Our target is a DUF2384 domain-containing protein from an unclassified Arthrobacter, possibly just one domain of it: MSDGPEVIAQRLLTLLGDDVVAALLDVSTGEPGRWAIGQEVPNEEYLVKLADLDTLAGHLRTAFTPAQARLWLEGHDAHLNDRPIDVYRREGSAAVIEAIRAHEQGAFA

We start from this antibody Fv, numbered sequentially along each chain: VH: QVQLKESGPGLVAPSQSLSITCTVSGFSLTRYAVHWVRQPPGKGLEWLGVIGIRGKEQYNSALMSRLSINRDNSKSQVFLKLNSLQTDDTAIYYCARPSPSHGSSFSYWGQGTLVTVSA VL: DIQMTQSPASLSASVGETVTITCRASENVYDELAWYQHKQGKSPQLLVYNANKLAEGVPSRFSGSGSGTQFSLKINSLQPEDFGSYYCQHLYYPVDTFGGGTKLEIK

The site combines helical target residues, including E6, D18, G30, R34 and I37, with loops at S28–T29 and G38–V41. The light chain lies against D18, the stretch from S28 to I37, and Q39, while the heavy chain meets E6, R34 and I37 through V41. Nothing here is measured: every structure and every outcome is a computed prediction.

We begin with heavy-chain G52P plus light-chain Y30E. The glycine grazes the target's G38 and Q39, and the tyrosine rests against its T29. The thing to know about this pair is that it greatly weakens the predicted interaction. No reliable pose emerges. Proline may distort CDR-H2, or the new charge may be unwelcome, but we can't separate the two.

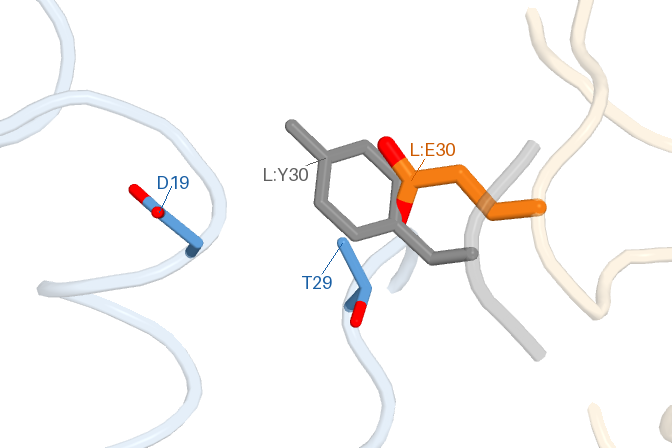
Light-chain Y30E is shown near target D19 and T29, with the old side chain gray, the new one orange and target residues blue. In every panel, a dashed line is a polar contact in that particular model; the discussion ignores those that don't recur across predictions.

Next is light-chain D31E, at a CDR-L1 aspartate that only brushes the target's T29. According to the prediction, it makes the binder better at holding the target. The glutamate hydrogen-bonds to T29's side chain and backbone, so one extra methylene probably supplies the missing reach. This becomes the baseline.

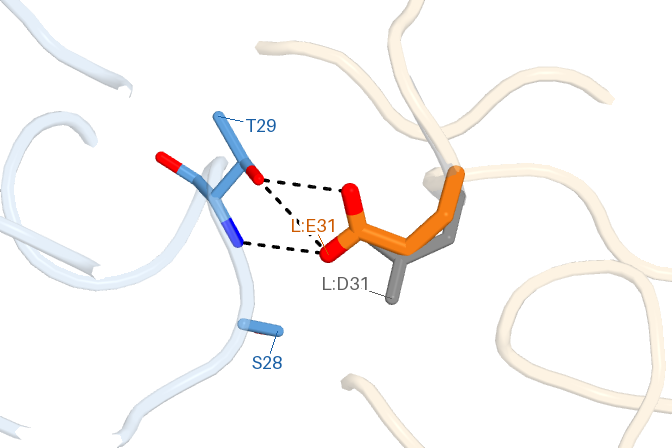
Light-chain D31E is shown with target S28 and T29.

Now take light-chain E32Q with light-chain N50H. E32 forms a salt bridge with the target's R34 and hydrogen-bonds to S28 and the backbone of T29 and G30; N50 skims S28. The result is likely a far poorer binder than the baseline, with no dependable pose. I suspect the lost charge opposite R34, though the histidine could contribute.

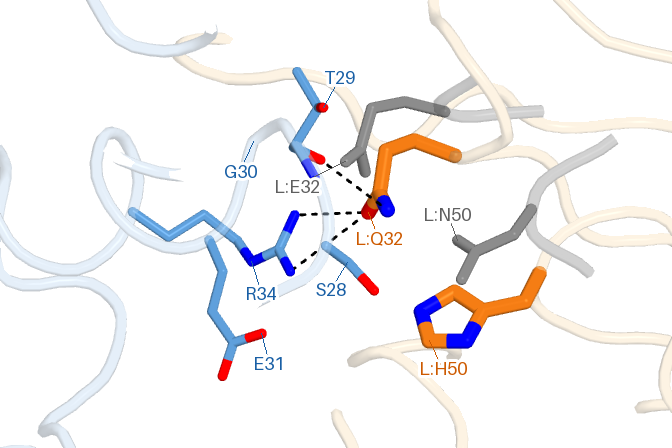
Light-chain E32Q and N50H are shown with target S28, T29, G30 and R34.

Heavy-chain S104N comes with light-chain Y30D. The serine, in CDR-H3, hydrogen-bonds to the target's R34 and E40, and the tyrosine leans on T29. Once both are in the sequence, predicted affinity is much lower, and the complex is too uncertain to read. Asparagine may crowd its neighbors, or aspartate may suit position 30 poorly.

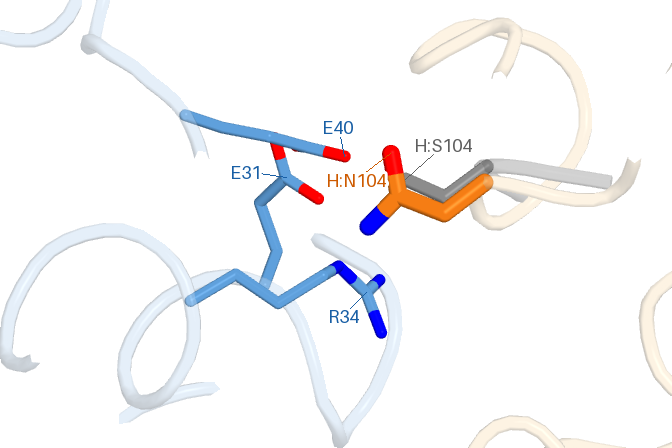
Heavy-chain S104N is laid onto the baseline pose beside target E31, R34 and E40.

In CDR-L3, we have light-chain L91T and D96Y. L91 hydrogen-bonds through its backbone to the target's R34, while D96 has no lasting contact. Once these are introduced, the antibody becomes a tighter binder in the model. T91 keeps the backbone bond, and Y96 both packs and hydrogen-bonds with the target's Q39. Heavy-chain A33 also settles against Q39, as heavy-chain I53 and Q58 let go of it. A ring tipped with a hydroxyl plausibly suits that glutamine, though neither substitution is tested alone. Both join the baseline.

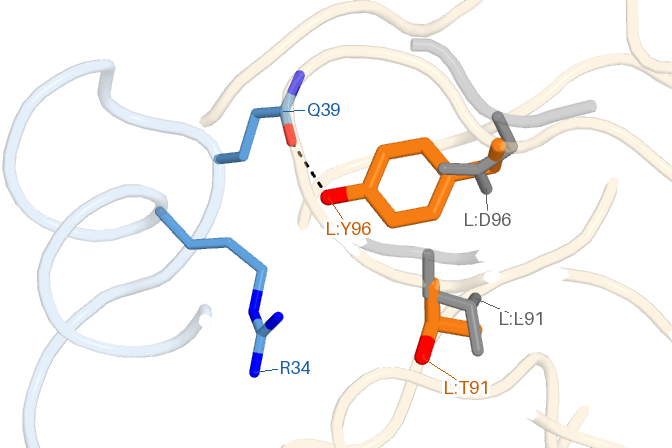
Light-chain L91T and D96Y are shown with target R34 and Q39.

Nearby is light-chain P94L, where the proline's backbone hydrogen-bonds to the target's Q39. The thing to know here is that the predicted interaction weakens sharply. Leucine packs against the target's I37, but the Q39 bond disappears, and light-chain E31 loses part of its grip. Proline's rigidity probably holds the loop in its binding shape.

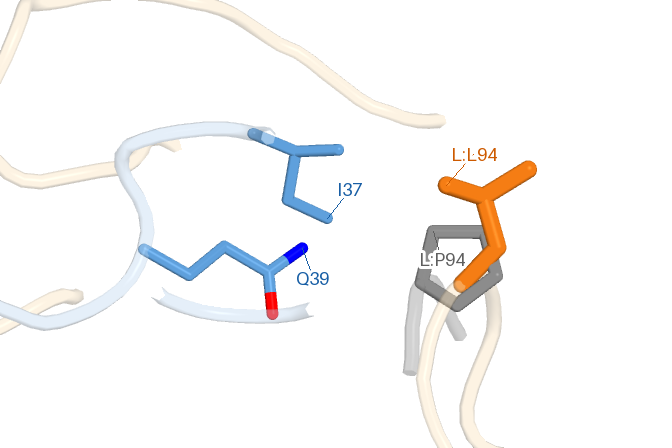
Light-chain P94L is shown with target I37 and Q39.

Back in CDR-H3, consider heavy-chain P98N and S104G. P98 makes no steady contact, and S104 bonds to the target's R34 and E40. According to the prediction, this variant holds the target better. N98 now hydrogen-bonds to E40, while G104 hardly reaches either residue. The asparagine may take over part of the serine's job, perhaps helped by a more flexible loop. We carry both forward.

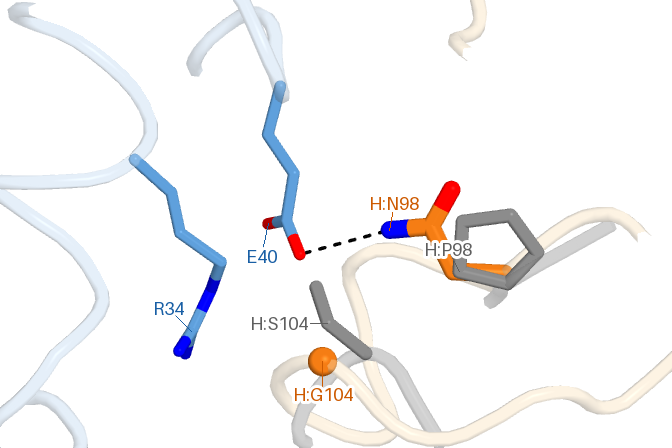
Heavy-chain P98N and S104G are shown with target R34 and E40.

Then comes heavy-chain G103R, at a glycine lying lightly against the target's S28 and R34. With it, we likely have a poorer binder than the baseline. The arginine packs on the target's E31 and E40 and hydrogen-bonds to the backbone of V41. Those gains don't explain the decline; perhaps the loop pays a price for accommodating the bulk.

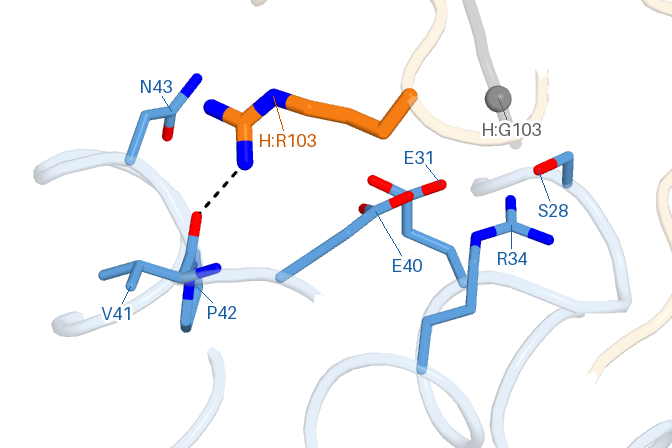
Heavy-chain G103R is shown with target E31, R34, E40 and V41.

The next variant combines light-chain Y93S and Y96E. Y93 hydrogen-bonds to the target's D18 and lies across G30, G33, R34 and I37; Y96 engages Q39. With these in the sequence, computed affinity falls steeply. S93 has no steady contact, and E96 keeps a hydrogen bond to Q39 but loses the packing. Polar bonding alone seems a poor replacement for two aromatic rings.

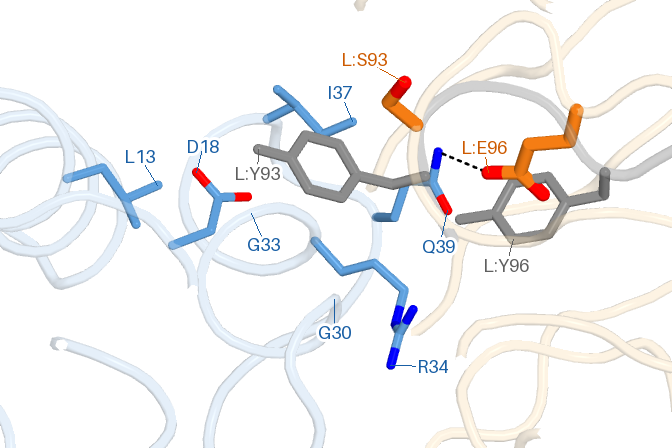
Light-chain Y93S and Y96E are shown with target D18, G33, R34, I37 and Q39.

What about light-chain Y93R, replacing that same tyrosine between the target's D18 and I37? Once it is introduced, the modelled binder becomes weaker. Arginine forms a salt bridge with D18 but gives up the packing along the helix. The target's small G30 and G33 probably leave a flat surface that a ring covers better.

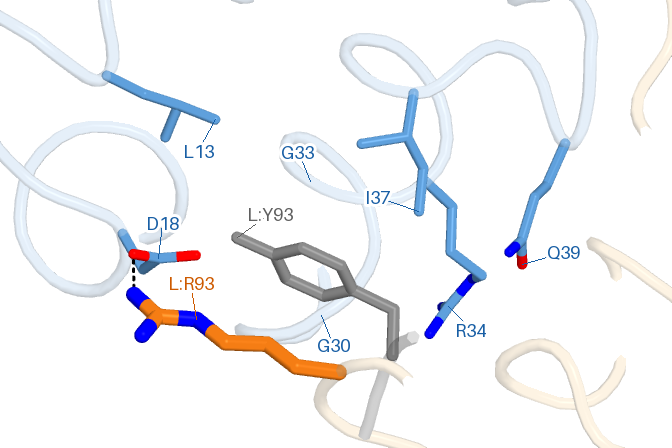
Light-chain Y93R is shown with target D18, G30, G33, R34 and I37.

Now light-chain E31D accompanies light-chain Y93S. The glutamate bonds to the target's T29 and touches S28; the tyrosine covers the helix. What matters about this pair is that it greatly weakens the predicted interaction. D31 falls short of bonding to T29, and S93 manages only a hydrogen bond to the target's Q39. Both shortened side chains probably contribute.

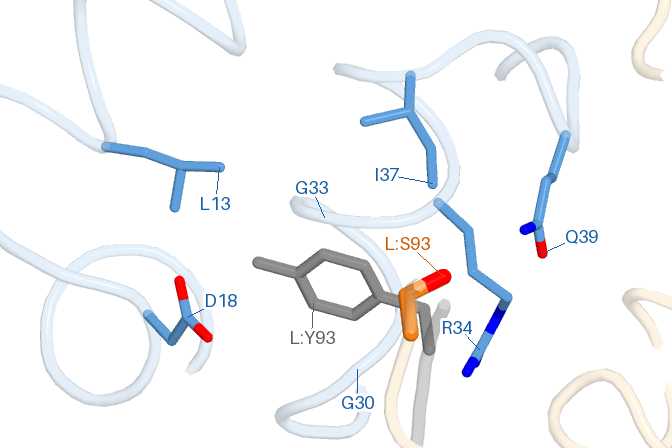
Light-chain Y93S is shown with target D18, R34, I37 and Q39.

Light-chain Y93S is also paired with heavy-chain N98F, replacing the tyrosine on the helix and the asparagine bonded to the target's E40. The prediction makes this binder far worse at holding the target, and gives no trustworthy pose. Phenylalanine cannot supply that hydrogen bond, and serine cannot cover the helix, but their shares of the loss are unknown.

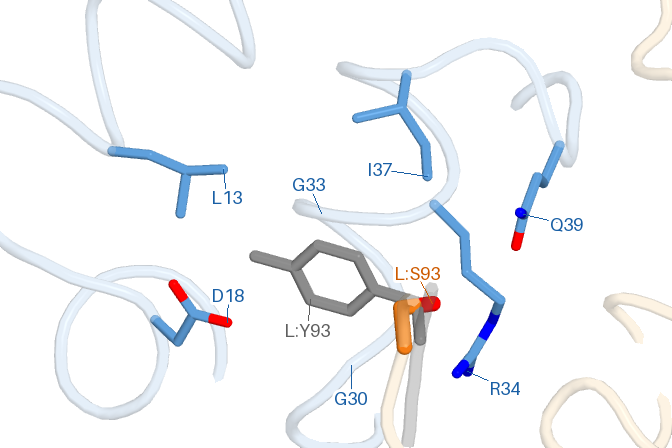
Light-chain Y93S is laid onto the baseline pose near target D18, R34 and I37.

Light-chain Y30V changes the tyrosine resting on the target's T29. This one is likely on par with the baseline, which we keep. Valine packs on T29 too, so a modest nonpolar surface seems sufficient. The earlier acidic replacements may have been unfavorable near the target's D19, but each had a companion substitution.

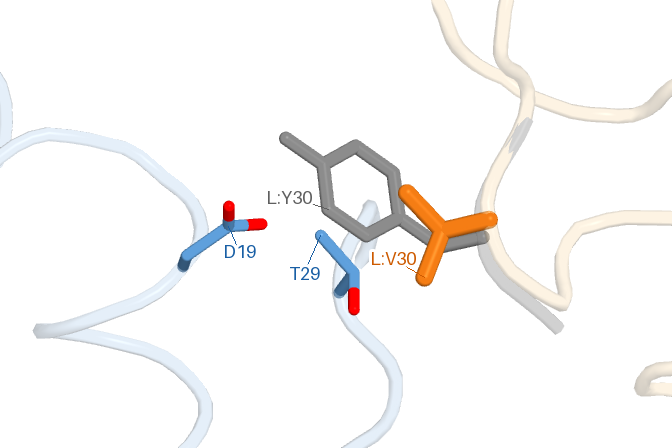
Light-chain Y30V is shown with target D19 and T29.

Take heavy-chain G52D with light-chain E32M. G52 sits just within reach of the target's G38, and E32 ties S28, T29 and G30 to R34. Once both are in place, expected affinity is far lower, with no credible pose. Methionine can't reproduce the glutamate's polar network, and there may be little room at position 52; either could be responsible.

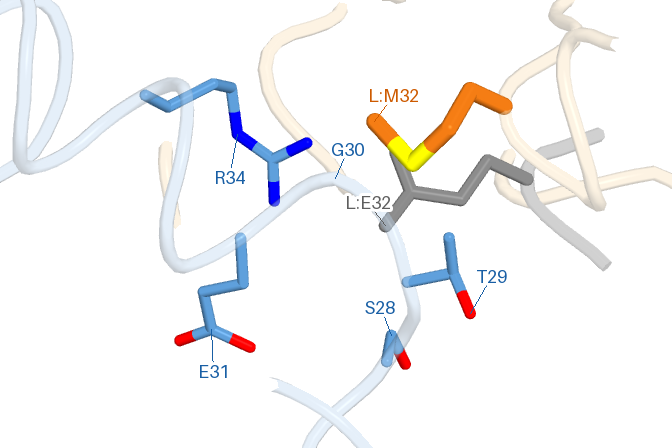
Light-chain E32M is shown with target S28, T29, G30 and R34.

Heavy-chain G104R replaces the glycine that grazes the target's R34 and E40. Once it is introduced, the antibody is predicted to become a much weaker binder. Without a convincing pose, we can only infer crowding or repulsion from R34. Crowding would also fit the earlier result with asparagine here.

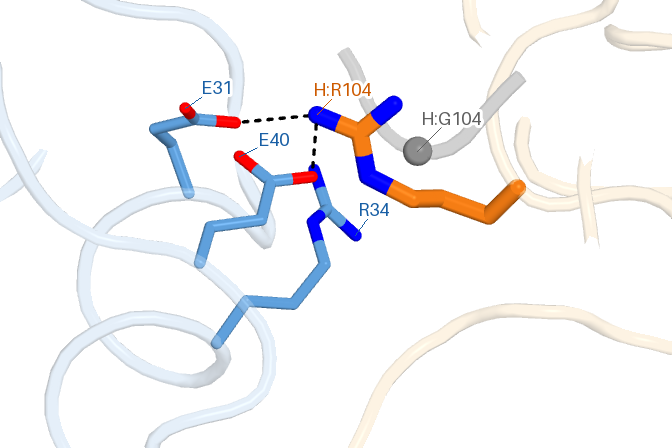
Heavy-chain G104R is shown with target E31, R34 and E40.

The best design, then, carries light-chain D31E, L91T and D96Y with heavy-chain P98N and S104G. It has a confidently modelled interface and is predicted to bind far better than the start: VH: QVQLKESGPGLVAPSQSLSITCTVSGFSLTRYAVHWVRQPPGKGLEWLGVIGIRGKEQYNSALMSRLSINRDNSKSQVFLKLNSLQTDDTAIYYCARNSPSHGGSFSYWGQGTLVTVSA VL: DIQMTQSPASLSASVGETVTITCRASENVYEELAWYQHKQGKSPQLLVYNANKLAEGVPSRFSGSGSGTQFSLKINSLQPEDFGSYYCQHTYYPVYTFGGGTKLEIK

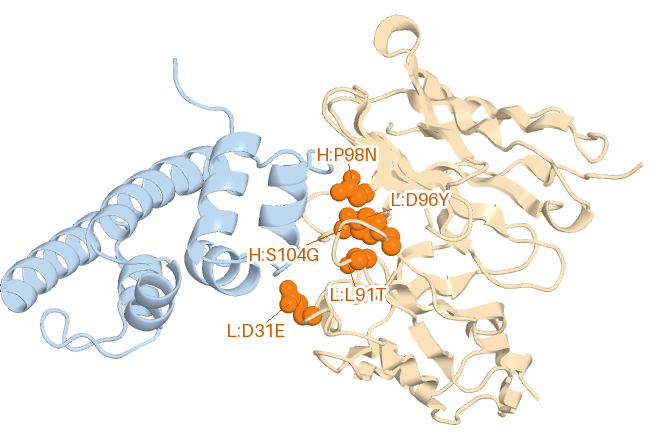
The final complex shows the target in pale blue, the binder in pale orange and the changed side chains as orange spheres.

So what does this target want? On the light chain, the predictions favor glutamate at 31, long enough to reach the target's T29, and glutamate at 32, facing its R34. They favor tyrosine at 93 to cover the helix and bond to D18, with proline at 94 and tyrosine at 96 engaging Q39. Light-chain 30 accepts tyrosine or valine.

On the heavy chain, they favor asparagine at 98 opposite the target's E40, together with small residues at 103 and 104. Heavy-chain I53 on the target's G38 and V41, heavy-chain R54 on its E6 and light-chain Y92 on its D18 also carry the interface, though none is varied.

The predictions argue against arginine at heavy-chain 103 or 104, and against giving up light-chain Y93 or P94. Less certainly, since the evidence comes from paired substitutions, they discourage replacing heavy-chain G52, neutralizing light-chain E32 or putting an acid at light-chain 30.